Mutating a nanobody against a bacterial tetratricopeptide repeat protein

The surface this nanobody covers is mostly helical. An exposed leucine, a methionine and tyrosines offer nonpolar packing, while the charged and polar side chains around them offer hydrogen bonds. The target is a bacterial tetratricopeptide repeat protein, possibly just one domain of it.

Target sequence: MPSSDLTARMYFDQGQTAFTRGDYSGAEEYFKKAVEKDPQYHEAHRFLAESFEKQGFAHRARNAWERLHRITRDTAEQAEIKKRIDAL

Starting nanobody: DVQLVESGGGLVQAGGSLGLSCAASGTIIGVVAMGWYRQAPGKQREMVATSFQTGSPLYADSAKGRFTISRDNAKNTVYLQMNSLKPEDTAVYYCNYHVMPTIDDAEQYWGQGTQVTVSS

Computed backbone of the complex, before any changes:
Amino acid sequence: MPSSDLTARMYFDQGQTAFTRGDYSGAEEYFKKAVEKDPQYHEAHRFLAESFEKQGFAHRARNAWERLHRITRDTAEQAEIKKRIDAL
Amino acid sequence: DVQLVESGGGLVQAGGSLGLSCAASGTIIGVVAMGWYRQAPGKQREMVATSFQTGSPLYADSAKGRFTISRDNAKNTVYLQMNSLKPEDTAVYYCNYHVMPTIDDAEQYWGQGTQVTVSS
Repeated sequence: MPSSDLTARMYFDQGQTAFTRGDYSGAEEYFKKAVEKDPQYHEAHRFLAESFEKQGFAHRARNAWERLHRITRDTAEQAEIKKRIDAL
Repeated sequence: DVQLVESGGGLVQAGGSLGLSCAASGTIIGVVAMGWYRQAPGKQREMVATSFQTGSPLYADSAKGRFTISRDNAKNTVYLQMNSLKPEDTAVYYCNYHVMPTIDDAEQYWGQGTQVTVSS
């Protein structure tokens, strides 16, 4: 679900633009602001974790995936996230 | 400086439709969202609809199913199609651009407003 918070949505969009261009450091900054604005923003947490992975920051990636895991209620999604954590 | 100019407001009977448009008078760098707010007498300004660069627009509950936001980036213009209008929709409607040239520079530009009056 996208966020209902306007500012979180705007940060997320900017993060996705940076991510698509391969600017993972810039994407990370935008996604951080998105999750700060809406801590339940599932997609923003996921892309933040992926941004850390793309930069080779395994510890930070694991922490971000764990935060997503804590807010995820769907059992299948929890298992998927667990696999991503275990692979780090 | 850039100015936003709304048009399309007016008087309409309940159940009718109106289309609003908002054009920017110059070049705006870093536009991340375009939208519409409204303010009825004695009430606070409220978001009606917001269009983002990607994904689906955000609508206030009062607008869902009746209003449609769209944009024409080549014309630097945002539109609001309002259908099934009710007297409760009577307000001054403002267009709004959110601008974020850098992550630390967030600003908003507002139009002067256009009056929409829905008679019973």

All structures and outcomes here come from computation, not experiment. Numbering is sequential along each chain rather than following an antibody scheme.

At the start, the binder's CDR1 uses Val32 and Ala33 to touch target Met10. In CDR2, Thr50, Phe52 and Leu58 surround target Leu6, and Thr54 hydrogen-bonds to target Asp13. CDR3 reaches target Met10, Tyr11, Glu29, Tyr30 and Lys33. Every mutation is in the binder, and each candidate builds on the running best, initially the starting nanobody.

Candidate 1. When you put valine 32 to glutamine and threonine 54 to lysine into the binder, predicted affinity falls. Gln32 keeps the packing on target Met10 and Gln14 and adds a hydrogen bond to Gln14. Lys54 trades threonine's side-chain bond to target Asp13 for backbone bonds to Arg9 and Asp13 and packing on Asp13 and Gln16. Binder Leu58 leaves target Ser4, but the contacts don't clearly explain the drop.

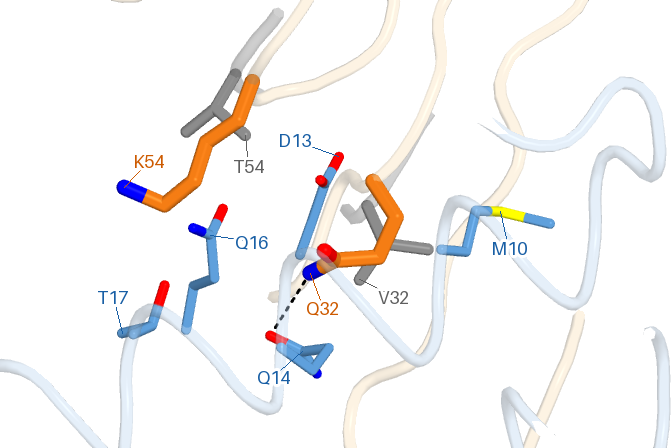
Valine 32 to glutamine and threonine 54 to lysine by target Met10, Asp13, Gln14 and Gln16, with old side chains gray, new ones orange and target residues blue. Dashes in these pictures mark polar contacts in a single prediction; some don't hold up in repeat predictions, and the text doesn't count them.

Candidate 2. Predicted affinity after alanine 33 to phenylalanine and threonine 50 to leucine stands below that of the running best. The larger side chains keep the same target partners, Met10 and Leu6 respectively. Despite new bonds to target Asp13 and Thr17, binder Phe52 loses Leu6 and Met10, and binder Ser56 loses its backbone bond to Arg9. The added bulk may push Phe52 off the nonpolar patch.

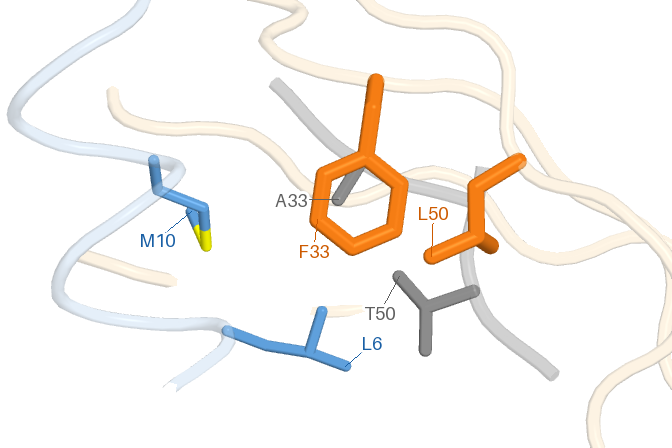
Alanine 33 to phenylalanine and threonine 50 to leucine by target Leu6 and Met10.

Candidate 3. Next to the running best, the variant with valine 32 to leucine and leucine 58 to proline is predicted to bind far worse. The old residues packed on target Met10 and Gln14, and on Ser4 and Leu6, respectively. No reliable complex emerges to compare, though proline could plausibly distort the CDR2 backbone.

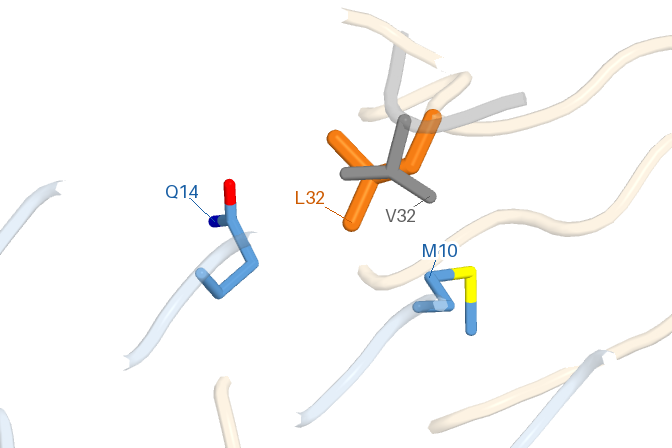
Valine 32 to leucine by target Met10 and Gln14.

Candidate 4. Relative to the running best, valine 32 to phenylalanine, leucine 58 to valine and isoleucine 103 to phenylalanine make the predicted interaction much weaker. Binder Ile103 had rested on target Glu29, Tyr30 and Lys33. All three CDRs change shape at packing positions, and without a trustworthy pose you can't single out a cause.

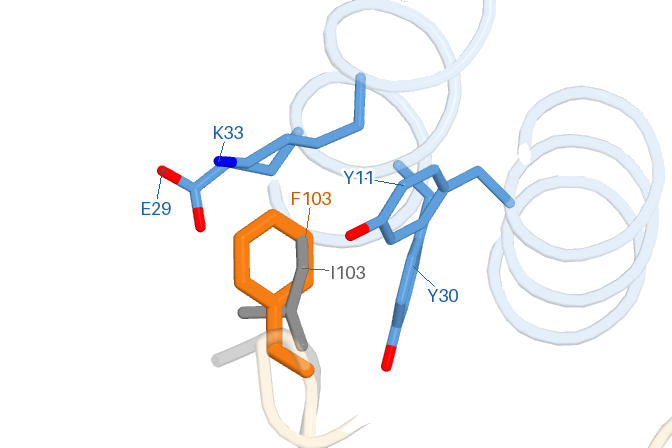
Isoleucine 103 to phenylalanine by target Tyr11, Glu29, Tyr30 and Lys33.

Candidate 5. With phenylalanine 52 to tyrosine and histidine 98 to tryptophan, predicted affinity falls sharply. Both original rings touched target Met10, and Phe52 also covered Leu6 and Arg9. Enlarging both may crowd Met10, but the binder's placement is too uncertain to tell.

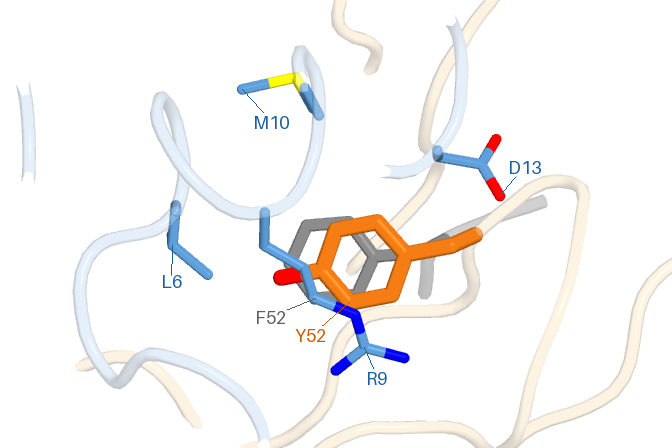
Phenylalanine 52 to tyrosine by target Leu6, Arg9, Met10 and Asp13.

Candidate 6. Phenylalanine 52 to tyrosine, now with threonine 54 to asparagine, leaves predicted affinity far below that of the running best. The packing on target Leu6 and Met10 and the bond to Asp13 can't be followed, since no dependable pose forms. Tyr52 recurs, so its hydroxyl may suit the nonpolar patch poorly, although it is never tested alone.

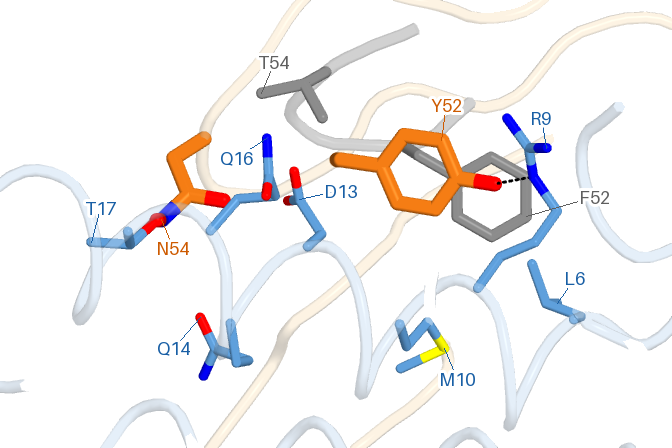
Phenylalanine 52 to tyrosine and threonine 54 to asparagine by target Leu6, Arg9, Met10 and Asp13.

Candidate 7. The variant with phenylalanine 52 to glycine and threonine 102 to isoleucine is expected to bind much worse than the running best. Binder Thr102 only grazed target Tyr30, whereas Phe52 spanned Leu6, Arg9 and Met10. The docking is unresolved, but removing that ring is the likelier cause.

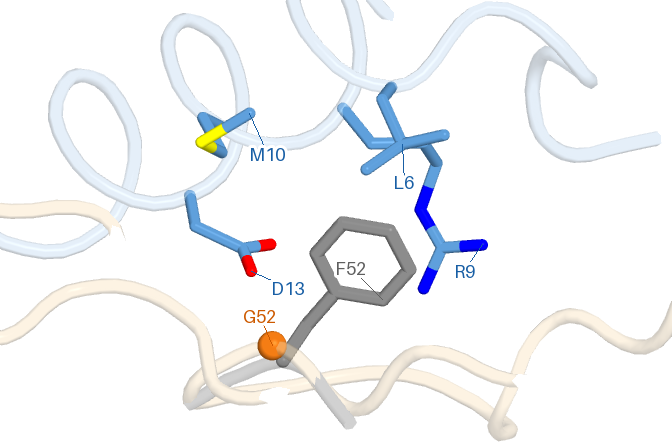
Phenylalanine 52 to glycine, laid onto the earlier design's pose, by target Leu6, Arg9 and Met10.

Candidate 8. Phenylalanine 52 to aspartate and isoleucine 103 to lysine make the modelled interaction far weaker, with no credible pose. Two hydrophobic packing residues become charged. Target Arg9 and Glu29 offer opposite charges nearby, but presumably these can't repay the lost packing and the cost of stripping water from charged groups.

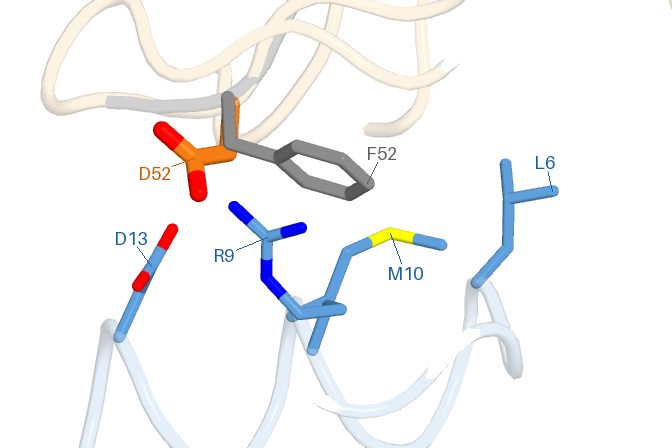
Phenylalanine 52 to aspartate, laid onto the earlier design's pose, by target Leu6, Arg9, Met10 and Asp13.

Candidate 9. When you introduce threonine 50 to tryptophan and phenylalanine 52 to arginine, predicted affinity drops steeply. Both old residues packed on target Leu6, and the new pair finds no convincing fit. Tryptophan may be too large, or arginine unwelcome beside Leu6 and the like-charged target Arg9.

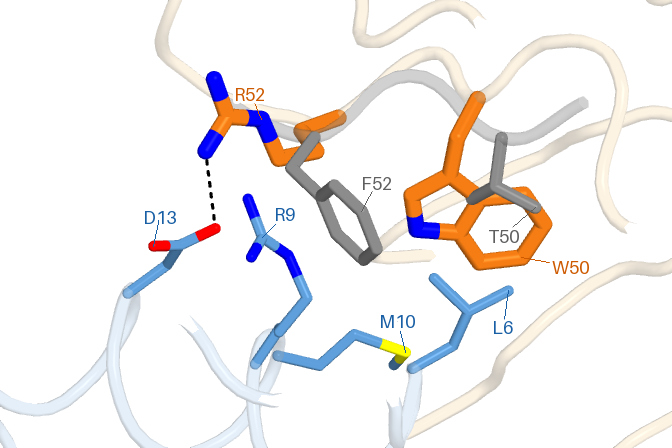
Threonine 50 to tryptophan and phenylalanine 52 to arginine by target Leu6, Arg9 and Met10.

Candidate 10. Predicted affinity after phenylalanine 52 to leucine and threonine 54 to serine stands above that of the running best. Leu52 gives up target Leu6 and Arg9 but keeps Met10 and adds Asp13. Ser54 holds Asp13 through both side chain and backbone. Binder Leu58 shifts from Ser4 to Arg9, Ser56 loses its bond to Arg9, and Ile103 gains a backbone bond to Tyr11. Leucine probably preserves enough nonpolar cover while the polar contacts rearrange. Both mutations carry forward.

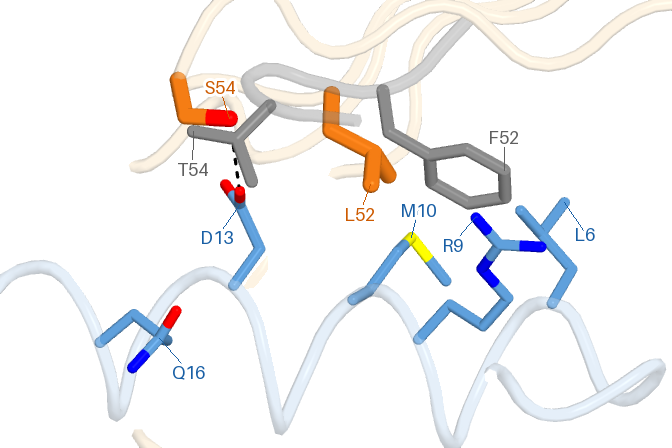
Phenylalanine 52 to leucine and threonine 54 to serine by target Leu6, Arg9, Met10 and Asp13.

Candidate 11. Next to the running best, the variant with valine 32 to leucine, serine 54 to tyrosine and histidine 98 to methionine is predicted to bind far worse. It alters two of the binder's contacts with target Met10 and removes the serine hydroxyl that bonded to Asp13. No reliable pose remains. Leu32 also featured in candidate 3, which makes it a suspect but no more.

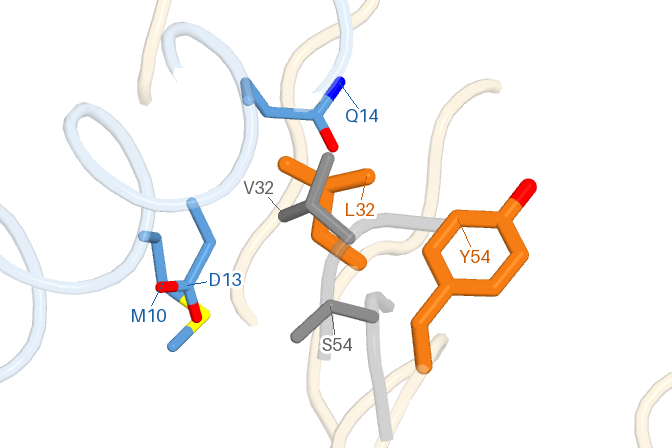
Valine 32 to leucine and serine 54 to tyrosine by target Met10, Asp13 and Gln14.

Candidate 12. Valine 32 to threonine, leucine 52 to serine and leucine 58 to tyrosine make the predicted interaction much weaker than the running best's. Hydroxyl-bearing side chains replace hydrocarbons that packed on target Arg9, Met10, Asp13 and Gln14. The pose is uncertain, but lost nonpolar cover of Met10 is a reasonable guess.

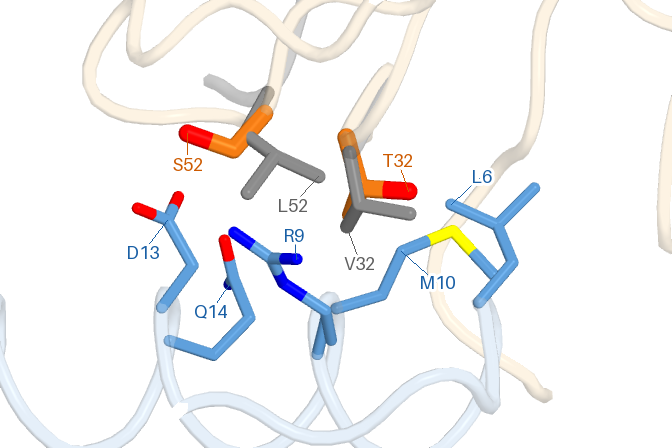
Valine 32 to threonine and leucine 52 to serine, laid onto the earlier design's pose, by target Met10, Asp13 and Gln14.

Candidate 13. When you put in proline 57 to threonine and leucine 58 to methionine, predicted affinity rises. Pro57 had no stable contact, and Thr57 just brushes target Arg9. Leu58 reached only Arg9, whereas Met58 lies across Ser4, Leu6 and Arg9, probably helped by its longer, flexible chain. Binder Leu52 and Ser56 also engage Arg9, though Ile103 loses its bond to Tyr11. Both mutations stay.

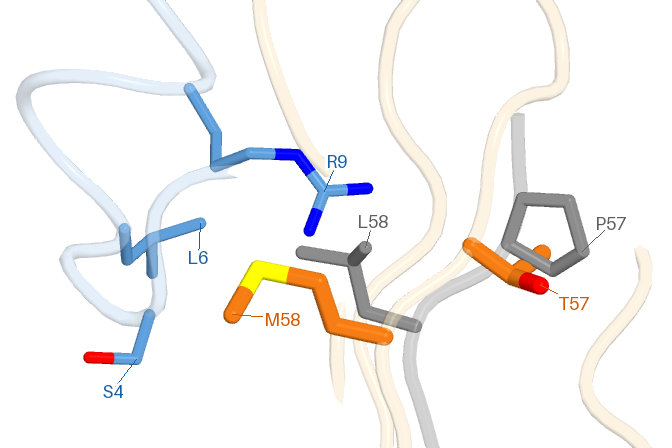
Proline 57 to threonine and leucine 58 to methionine by target Ser4, Leu6 and Arg9.

Candidate 14. Glycine 30 to asparagine, proline 101 to leucine and alanine 106 to isoleucine put predicted affinity above that of the running best. None of the old residues touched the target consistently, and of the new ones only Ile106 does, packing on Met10 and Tyr11. Binder Met100 moves from target Met10 to Gln14, and Ile103 regains its bond to Tyr11. The added hydrophobic contact is the simplest explanation, though indirect loop effects may contribute. All three carry forward.

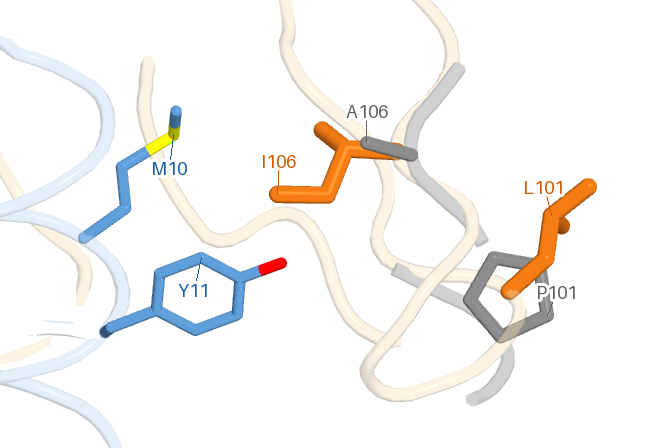
Proline 101 to leucine and alanine 106 to isoleucine by target Met10 and Tyr11.

Candidate 15. The variant with serine 54 to arginine and histidine 98 to arginine is predicted to bind about as well as the running best. Arg54 loses serine's side-chain bond to target Asp13 but keeps the backbone bond, packs on Asp13 and Gln16, and hydrogen-bonds to Thr17. Arg98 touches Leu6 as well as Met10, where its charge may offset any gain. Neither is kept.

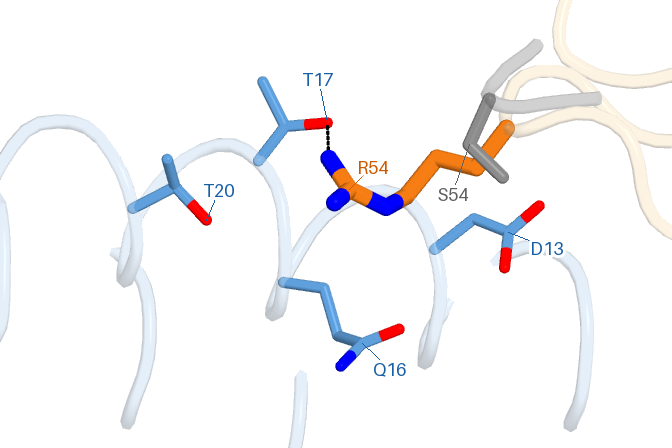
Serine 54 to arginine by target Asp13, Gln16, Thr17 and Thr20.

Candidate 16. Relative to the running best, glutamine 53 to glutamate and serine 54 to tyrosine make the predicted interaction neither stronger nor weaker. Glu53 repeats glutamine's bonds to target Asp13 and Gln14. Tyr54 keeps the backbone bond to Asp13 and swaps the side-chain bond for packing on Asp13 and Thr17, apparently an even trade. Tyr54 alone is therefore unlikely to explain candidate 11. The running best stands.

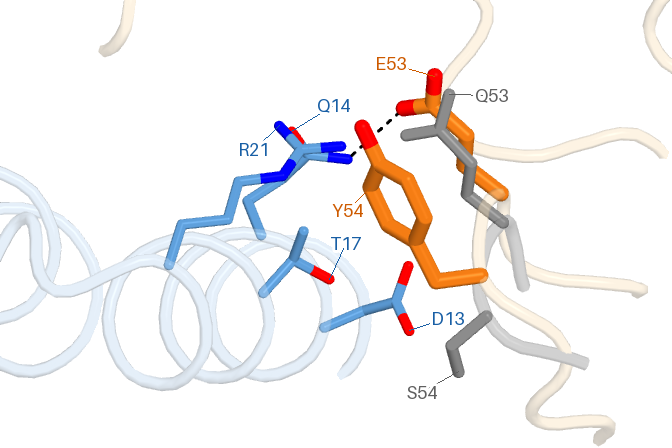
Glutamine 53 to glutamate and serine 54 to tyrosine by target Asp13, Gln14, Thr17 and Arg21.

Candidate 17. With valine 32 to asparagine and threonine 50 to phenylalanine, predicted affinity holds about steady. Asn32 keeps target Met10 but loses Gln14, and Phe50 sits on Leu6 as threonine did. Binder Leu52 slips off Met10, while Met100 picks it up and His98 gains Leu6. The packing seems merely redistributed, and neither mutation is adopted.

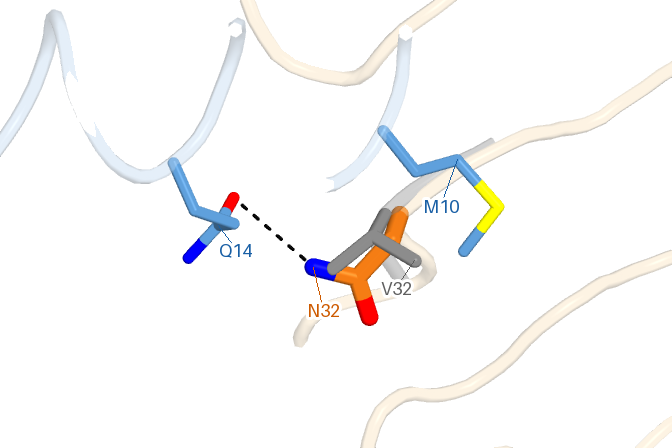
Valine 32 to asparagine by target Met10 and Gln14.

Candidate 18. Predicted affinity after valine 32 to isoleucine, leucine 52 to phenylalanine and serine 54 to arginine stands above that of the running best. Ile32 keeps valine's beta branch and its packing on target Met10 and Gln14. The restored Phe52 adds Leu6 to leucine's contacts with Arg9, Met10 and Asp13. Arg54 gives up serine's side-chain bond but retains the backbone bond to Asp13, lies along Asp13, Gln16 and Thr17, and hydrogen-bonds to Thr17. Broader coverage of the helix probably helps, though no mutation can take sole credit. All three stay.

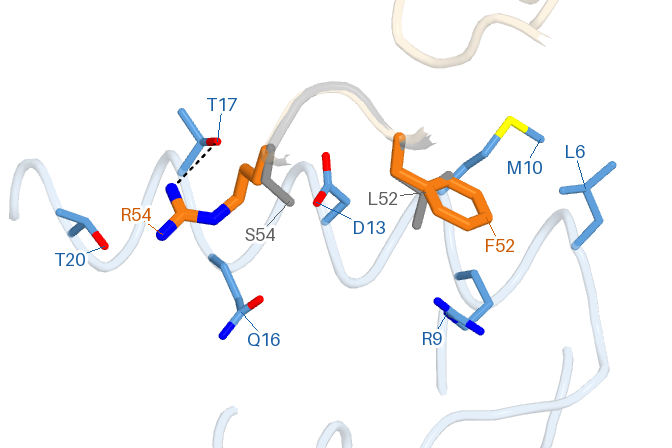
Leucine 52 to phenylalanine and serine 54 to arginine by target Leu6, Arg9, Met10, Asp13, Gln16 and Thr17.

Candidate 19. Next to the running best, the variant with threonine 50 to methionine and arginine 54 to asparagine is predicted to bind worse. Met50 finds only threonine's partner, target Leu6. Asn54 hydrogen-bonds to Asp13 and Gln16 but no longer reaches Thr17, and binder Gln53 loses its backbone bond to Asp13. The shorter reach may matter, as may the bulk at 50. Both are dropped.

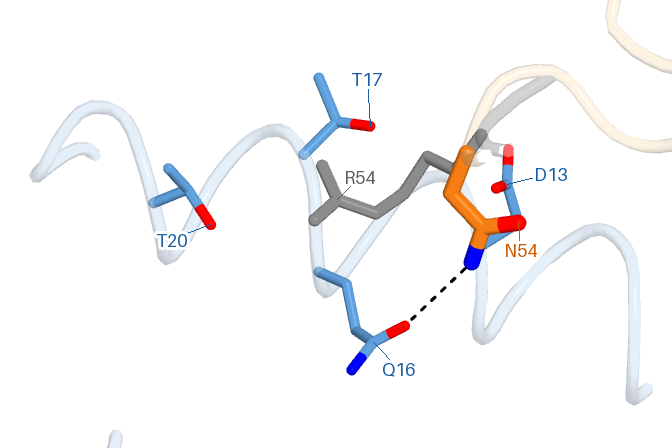
Arginine 54 to asparagine by target Asp13, Gln16, Thr17 and Thr20.

The best design overall is candidate 18, with a confidently modelled interface and far better predicted binding than the start. It differs from the starting nanobody by Asn30, Ile32, Arg54, Thr57, Met58, Leu101 and Ile106.

Final nanobody: DVQLVESGGGLVQAGGSLGLSCAASGTIINVIAMGWYRQAPGKQREMVATSFQRGSTMYADSAKGRFTISRDNAKNTVYLQMNSLKPEDTAVYYCNYHVMLTIDDIEQYWGQGTQVTVSS

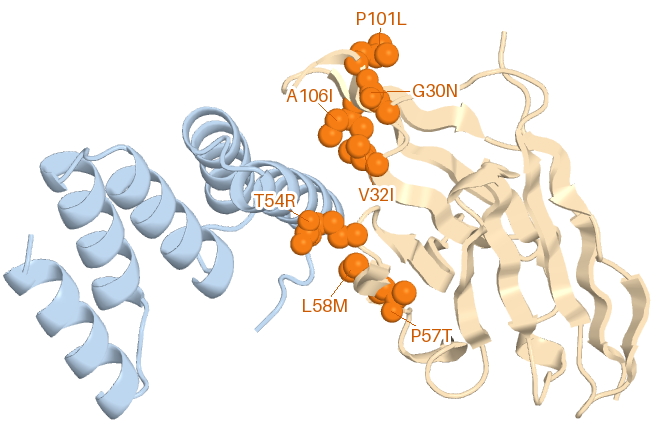
The final complex, with the target pale blue, the binder pale orange and side chains that differ from the start as orange spheres.

So what does this target want? The predictions favor nonpolar cover over its Leu6 and Met10: phenylalanine or leucine at binder position 52, valine or isoleucine at 32, and flexible methionine at 58, supported by Ala33, Thr50 and His98. Along the polar stretch of that helix, they favor backbone bonds from binder positions 53 and 54 to target Asp13. Position 54 accepts varied side chains, with the best design's arginine reaching Thr17. In CDR3, they favor hydrophobic Met100, Ile103 and Ile106 around target Tyr11 and Tyr30, with binder Asp104 forming a salt bridge to target Lys33.

The predictions argue against tiny, hydroxyl-bearing or charged residues at 52, and more tentatively against leucine at 32 and proline, valine or tyrosine at 58. Extra bulk at 33 or 50 never comes with a predicted gain. Since every candidate combines mutations, treat these single-position preferences as inferences.